Designing an antibody Fv against a Pontibacillus sigma factor

The starting design is an antibody Fv that rests against helices of its target, a sigma-70 family RNA polymerase sigma factor from Pontibacillus. All structures and binding effects described here are computed, not measured.

Target sequence, possibly a single domain: MELSSQQLNKIIQDERAKETFIEQLIKEYHQSITRLAFTYVKDQPLAEEVTQDVFLTCFHKIESFRNDSSIKTWLYRITINKSKDQLRKQKFIDLLPFQPDETIKK

Starting design: VH: QVQLQQSGAELMKPGASVKISCKATGYSGTTYVFEWVKQRPGHGLEWIGEIVVKFGLTHYNEKFKGKATFTADKSSNTAYMQLSSLTSEDSAVYYCARSRRSSGRGILYWGQGTSVTVSS VL: DIKMTQSPSSMYASLGERVTITCKASQDDNNALNWFQQKPGKSPKTLIYRTSRLFDGVPSRFSGSGSGQDYSLTISSLEYEDMGIYYCLQKYNNTRTFGSGTKLEIK

A model of the two together, with the target as the first chain:
């Protein structure tokens, strides 16, 4: 899906046009974005969390899209960045100490 | 203008769940973004998260994942927050809020707050 | 992660005095900072959005400025009704972070 300069100007000026376009993006890209996120996080719930964050980011930032690249390329770059953010969170969690205190088990 | 009416005060027991409602009136016809904010007595404001109602998009502050759950009813312009496994640390006033435009430009309108008290 | 360093934490000022409250973000806010006032027992009230824009009905003695990581709220001439707690709010990477608050009291 490509975004014309006329369509981008309409999105900037009209909140309903923005909402319609975002709805179309979610419908078209949700599955591919989720699959891309999964290749990084290797966990379906985390991939879905990334997907939510991608479209939330798109909702807030589409007005600043500069048409320097396709909308698909832009969405995929957001997805990669958000997936890497999620990996850093997961890596930190994985480094937390295991709860091995055998005196508590009693 | 936009007004946010929240449900009334709740007195809860530890371990229970509570659901707070926030109804928007003065409807603008745009996508609703509801923000949820916590304030304990004598403490500052703490952002819980947001829901974009039209798209079902949610984002939670990491601290509140597993504690708070957002839902909404599009037809009544009402957002809900459920708090689970209540403890005394959940005793607070909870605010809903929203912006006039959903472009992420900040919180403009505030609900009156809902007091939740969790008995020890 | 964003940290919001708000200062001062509290202050006393005289009627008619110019008051400035600051917020420093650990990340560039991209011109999205909000300011709020909260009076005892009341919900917060929006003063400023997008760094410098006055919300409807807010007196013109309030102003906001800043860019990058450094932002301020100024009250040009303090009035008795301006007593309360002031908060900034930044949004970065879809996460909102409040400043710790500034309690403003009148001598």
């Amino acid at each position: 899906m490509e975004l014309s300069s006329q369509q981008l100007n309409k999105i900037i000026q009209d909140e309903r046009a923005k909402e319609t376009f975002i709805e179309q993006l979610i419908k078209e890209y949700h599955q591919s974005i989720t699959r891309l996120a999964f290749t990084y996080v290797k966990d379906q719930p985390l991939a879905e969390e990334v997907t939510q964050d991608v479209f939330l980011t798109c909702f807030h930032k589409i007005e600043s899209f500069r048409n320097d690249s396709s909308i698909k390329t832009w969405l995929y770059r957001i997805t990669i960045n958000k997936s890497k953010d999620q990996l850093r969170k997961q890596k930190f969690i994985d480094l937390l100490p295991f709860q091995p205190d055998e005196t508590i088990k009693k | 203008q936009v007004q946010l009416q929240q449900s009334g005060a709740e007195l809860m027991k530890p371990g229970a769940s509570v659901k707070i409602s926030c109804k928007a009136t003065g409807y603008s016809g745009t996508t609703y973004v509801f923000e949820w904010v916590k304030q304990r007595p004598g403490h500052g404001l703490e952002w819980i998260g947001e829901i974009v109602v039209k798209f079902g998009l949610t984002h939670y502050n990491e601290k509140f994942k597993g504690k708070a759950t957002f839902t909404a009813d599009k037809s009544s312009n009402t957002a809900y927050m459920q708090l689970s496994s209540l403890t005394s640390e959940d005793s607070a006033v909870y605010y809903c809020a929203r912006s006039r435009r959903s472009s992420g430009r900040g919180i403009l309108y505030w609900g009156q707050g809902t007091s939740v008290t969790v008995s020890s | 992660d964003i940290k919001m360093t708000q200062s001062p934490s509290s202050m006393y000022a005289s009627l008619g005095e110019r008051v400035t409250i600051t917020c420093k973000a650990s990340q560039d806010d991209n011109n999205a900072l909000n300011w709020f006032q909260q009076k005892p027992g009341k919900s917060p009230k929006t003063l400023i959005y997008r760094t410098s824009r006055l919300f409807d009905g807010v007196p013109s003695r309030f102003s906001g400025s800043g860019s990058g990581q450094d932002y301020s709220l100024t009250i040009s001439s303090l009035e008795y009704e301006d007593m309360g707690i002031y908060y900034c709010l930044q949004k970065y990477n879809n996460t909102r972070t409040f400043g710790s608050g500034t309690k403003l009291e009148i001598k």

H: and L: mark the binder's heavy and light chains, and unprefixed residues are the target's. Numbering is sequential along each chain.

In CDR-H2, H:F55 lies against target E19, I22, E23, I26 and F59, while H:L57 touches Q52, F55 and L56. H:T31 and H:K54 make polar contacts with E19, and CDR-L3 reaches D53, L56, T57, H60 and K82. The best design at each point is called the parent sequence.

1. Does L:K91S improve binding to the target? Yes, the predicted gain is large, and this mutant becomes the parent sequence. The CDR-L3 lysine touches and hydrogen-bonds to target H60, whereas serine makes no lasting contact. However, H:R105 now meets H60, H:H59 bonds to D53, and H:T30 trades contact with E15 for a hydrogen bond to E19. Removing the long, charged side chain may let these loops settle better.

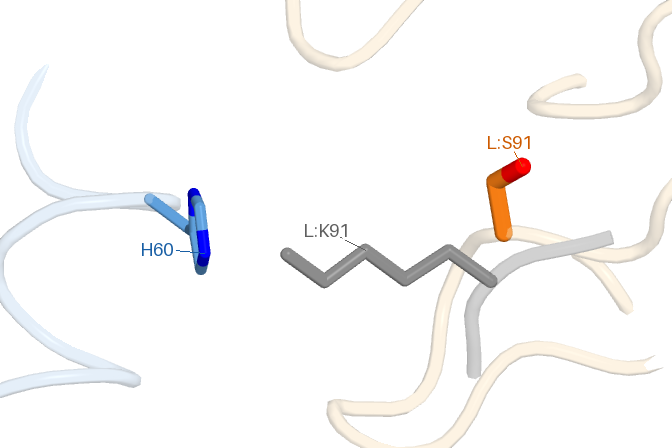
L:K91S near target H60, with the old side chain gray, the new one orange and the target blue. In every panel, a dashed line is a polar contact in that particular model; some don't hold up in repeat predictions, and the text doesn't count them.

2. What would you expect from H:R105S? Expect weaker binding, probably. The CDR-H3 arginine rests against target H60, which serine seems too short to reach. L:Y92 also loses touch with K61, and the parent sequence stays.

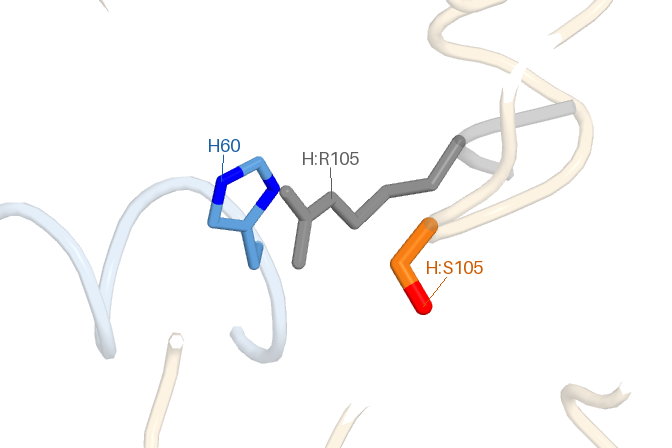
H:R105S beside target H60.

3. Judge the H:R105N mutant: does binding drop? Yes, it is predicted to drop. Asparagine is larger than serine but loses the same contacts with target H60 and K61. Polarity alone apparently cannot replace arginine's reach or charge.

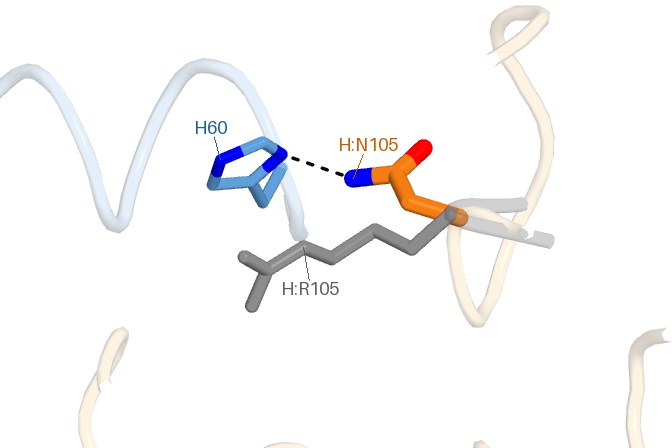
H:R105N with target H60.

4. Does H:T31Y improve binding? No, the prediction is roughly neutral, so threonine stays. In CDR-H1, it hydrogen-bonds to target E15 and E19 and touches F59, while the bulky tyrosine only grazes E15. The salt bridge from H:K54 to E19 and the contact of L:Y92 with K61 also disappear. A new hydrogen bond from L:N93 to K82 may compensate, but the contacts do not fully explain this tolerance.

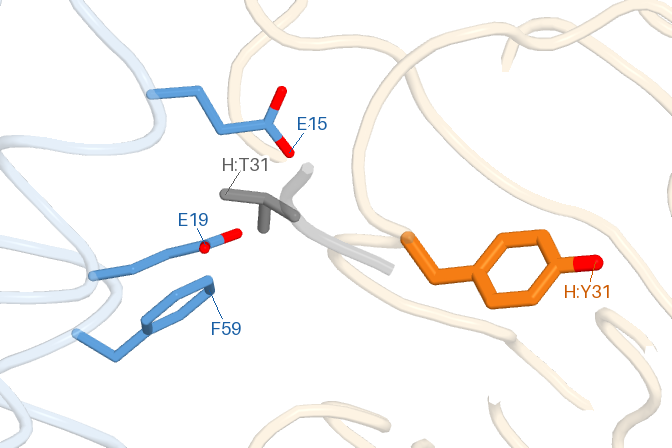
H:T31Y among target E15, E19 and F59.

5. What would you expect if H:L57Q were applied? Expect much weaker binding. The CDR-H2 leucine lies against target F55 and L56, a hydrophobic surface that probably suits a polar amide poorly. The mutant cannot be placed reliably on the target, so its contacts are unknown.

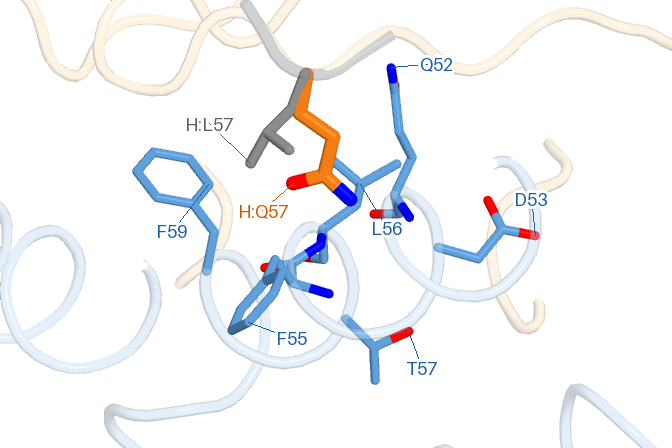
H:L57Q laid onto the parent sequence's pose, with target Q52, D53, F55, L56, T57 and F59.

6. Judge H:Y32V: does binding drop? No, predicted binding climbs, and the replacement joins the parent sequence. Neither side chain at this CDR-H1 position holds a stable target contact, and L:Y92 loses contact with K61. The contacts do not explain the gain, though a smaller residue might alter how the loop sits.

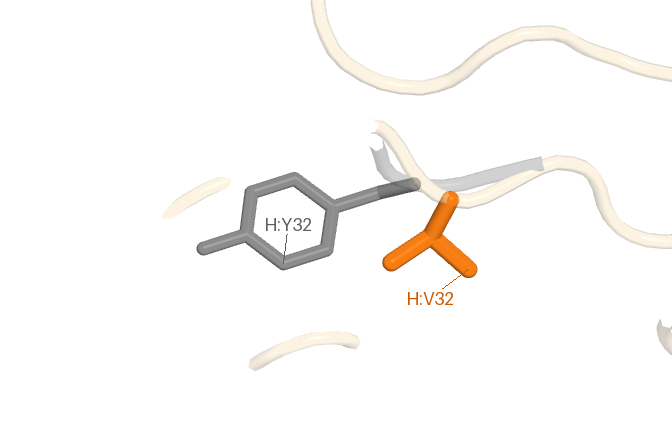
H:Y32V, with no target residue close enough to draw.

7. Does H:F55T improve binding? No, it makes predicted binding far worse. Phenylalanine spans target E19, I22, E23, I26 and F59, but threonine reaches only I26. H:T31 also loses its hold on E19. H:V32 gains contact with E15, E19 and F59, which apparently cannot make up for the broad hydrophobic ring.

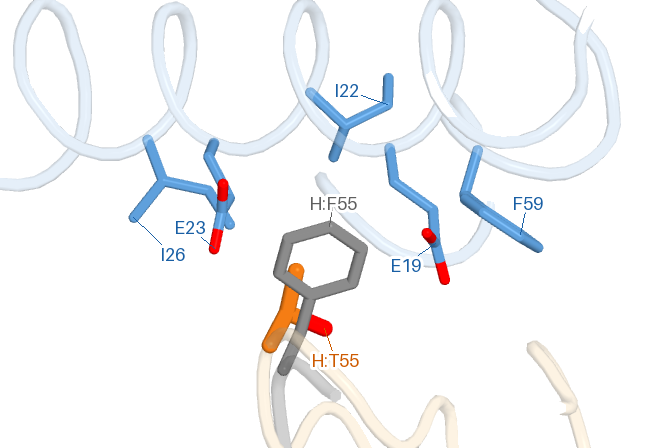
H:F55T among target E19, I22, E23, I26 and F59.

8. What would you expect from H:V52L? Binding is likely to weaken, according to the prediction. The CDR-H2 valine touches target F59. Leucine keeps that contact and adds L56, while L:Y92 regains K61. These additions do not explain the decline, but the longer side chain may crowd a space that valine fits.

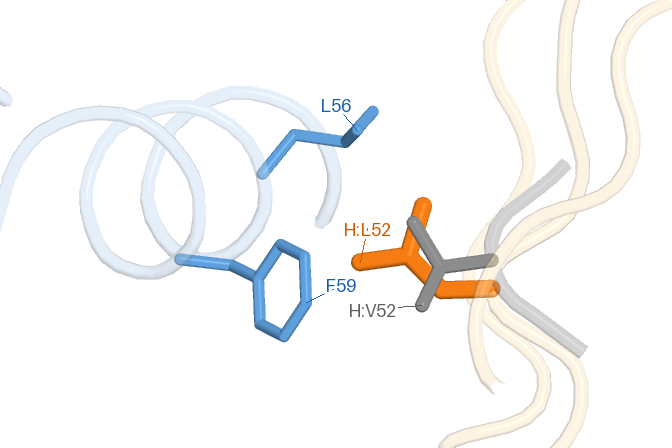
H:V52L beside target L56 and F59.

9. Judge H:R105S with H:Y32V now present: does binding drop? Yes, computed binding drops. Serine again gives up arginine's contact with target H60. This time nothing is lost elsewhere, which suggests that the arginine itself matters.

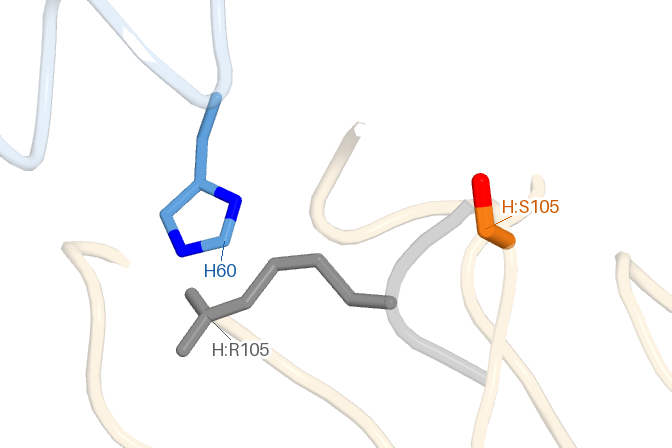
H:R105S near target H60.

10. Does L:N94D improve binding? No, it is predicted to worsen it. The CDR-L3 asparagine touches target L56 and hydrogen-bonds to T57 and to both the side chain and backbone of D53. Aspartate exchanges all this for a salt bridge with K82. It lacks the amide's hydrogen-bond donor, and its negative charge is probably unwelcome beside D53.

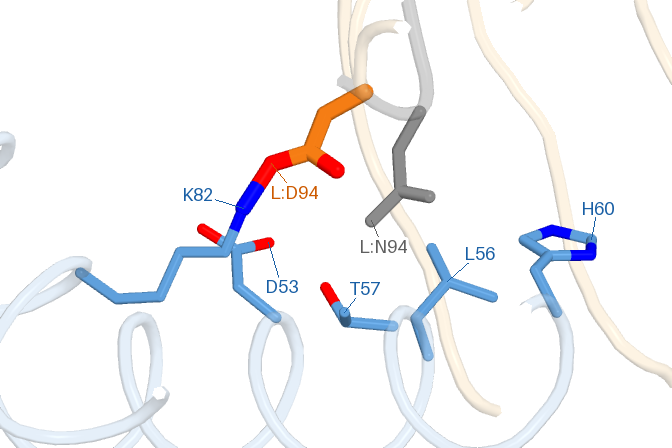
L:N94D with target D53, L56, T57, H60 and K82.

11. What would you expect if the binder carried H:L57I? Expect far weaker binding. Like leucine, isoleucine touches target Q52, F55 and L56. Yet H:H59 loses its hydrogen bond to D53, and L:N94 its bond to that residue's backbone. Branching closer to the main chain may shift the interface, at a cost that outweighs separating the like charges of H:E62 and target E49.

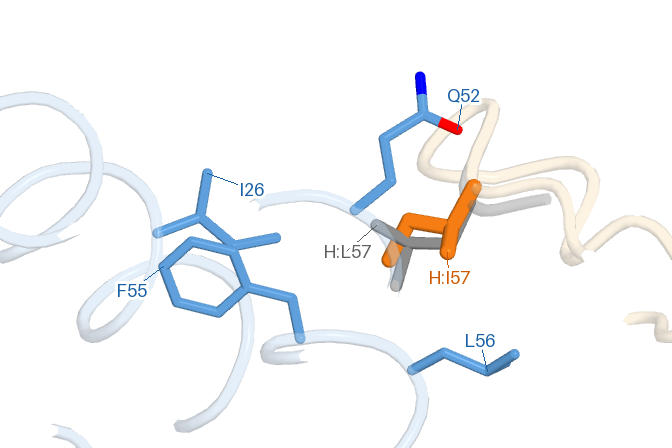
H:L57I among target I26, Q52, F55 and L56.

12. Judge the L:N94L mutant: does binding drop? No, modelled binding rises, making this the parent sequence. Leucine gives up asparagine's hydrogen bonds to target D53 and T57 and simply nestles against D53 and L56. Nonpolar contact appears to be worth more here. Aspartate's trouble may therefore be its charge and lost contact with L56, more than the missing hydrogen bonds.

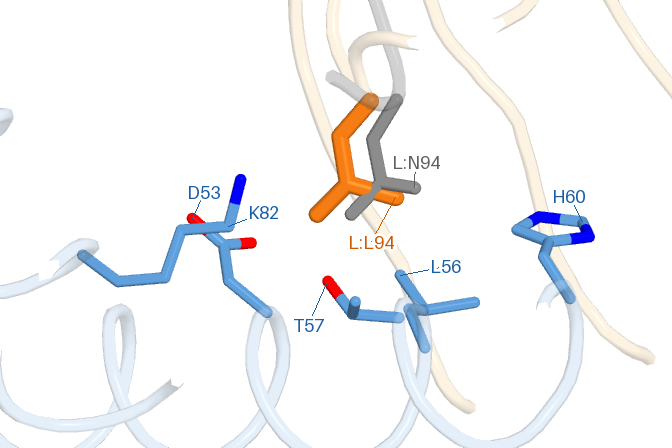
L:N94L with target D53, L56, T57, H60 and K82.

13. Does H:F55Y improve binding? No, predicted binding falls sharply. The ring still meets target I22, E23, I26 and F59, while its contact with E19 becomes a hydrogen bond to that residue's backbone. H:K54 stops resting against E19 and gains a salt bridge with E23. H:R101 loses its bond to the I12 backbone and meets K18 and F59. Fitting a hydroxyl into this largely hydrophobic site may cost more than the new contacts return.

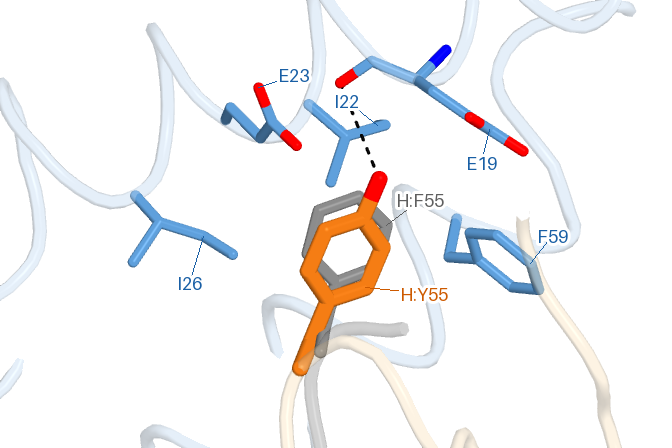
H:F55Y among target E19, I22, E23, I26 and F59.

14. What would you expect from H:K54W? Expect a large loss of binding. The CDR-H2 lysine lies along target E19 and forms a salt bridge with it, whereas tryptophan finds no lasting partner. This acidic spot seems to favor a flexible positive side chain over aromatic bulk.

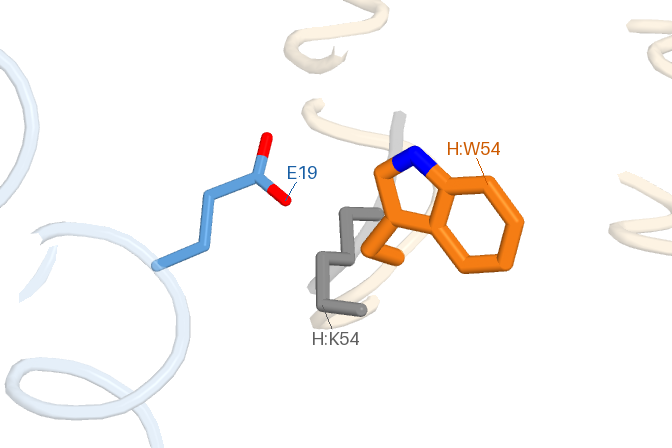
H:K54W beside target E19.

15. Judge H:L57P: does binding drop? Yes, the predicted drop is steep. Proline keeps leucine's contact with target L56 but loses Q52 and F55, and it may also distort CDR-H2. Together with glutamine and isoleucine, it suggests that the site needs leucine's shape as well as its hydrophobicity.

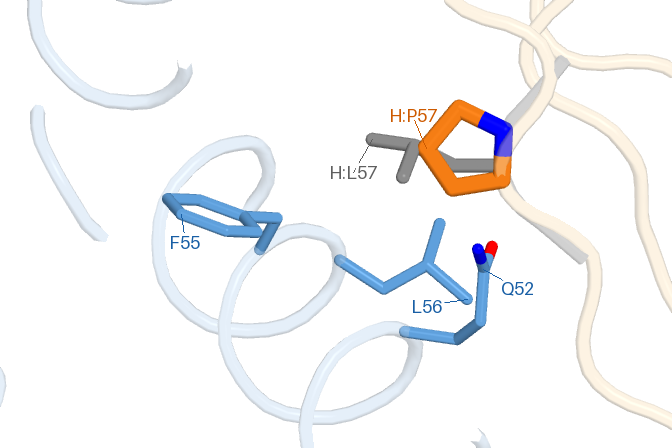
H:L57P near target Q52, F55 and L56.

16. Does H:R105S improve binding with L:N94L in place? No, computed binding is worse. Arginine now hydrogen-bonds to target H60 as well as resting against it, and serine does neither. The preference for arginine thus holds across different parent sequences.

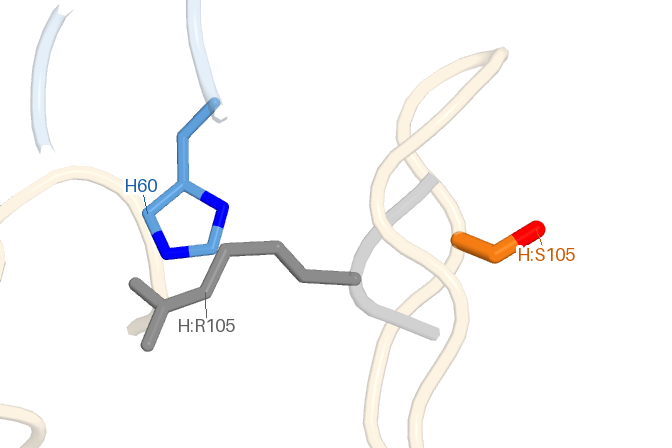
H:R105S with target H60.

The best design carries L:K91S, H:Y32V and L:N94L. It has a confidently modelled interface and is predicted to bind far better than the start.

Final design: VH: QVQLQQSGAELMKPGASVKISCKATGYSGTTVVFEWVKQRPGHGLEWIGEIVVKFGLTHYNEKFKGKATFTADKSSNTAYMQLSSLTSEDSAVYYCARSRRSSGRGILYWGQGTSVTVSS VL: DIKMTQSPSSMYASLGERVTITCKASQDDNNALNWFQQKPGKSPKTLIYRTSRLFDGVPSRFSGSGSGQDYSLTISSLEYEDMGIYYCLQSYNLTRTFGSGTKLEIK

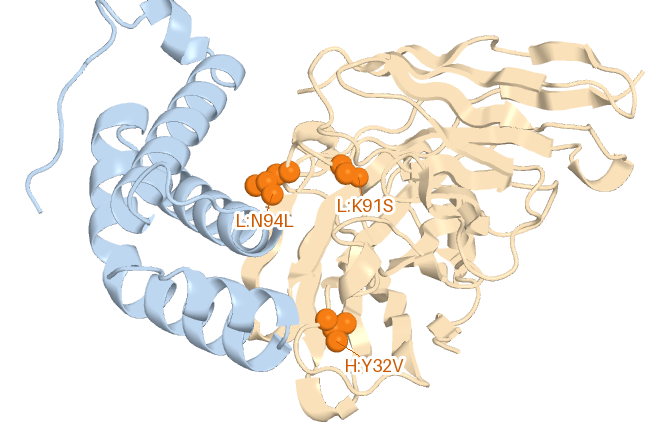
The final complex, with the target pale blue, the binder pale orange and the replaced side chains as orange spheres.

The predictions favor an interface built around CDR-H2. They call for H:F55's unmodified ring against target I22, I26 and F59, H:L57 against F55 and L56, and compact H:V52 beside F59. Around this hydrophobic center they favor long, positive side chains, with H:K54 at E19 and H:R105 at H60. CDR-L3 fares best with small L:S91 and with nonpolar L:L94 against D53 and L56. In CDR-H1, H:V32 is preferred to tyrosine without touching the target, and H:T31 can give way to tyrosine with little effect.

The predictions argue against shrinking H:F55 or adding a hydroxyl to it, reshaping H:L57 even conservatively, and enlarging H:V52. They also disfavor shortening H:R105, trading H:K54 for a bulky aromatic, and placing a negative charge beside target D53.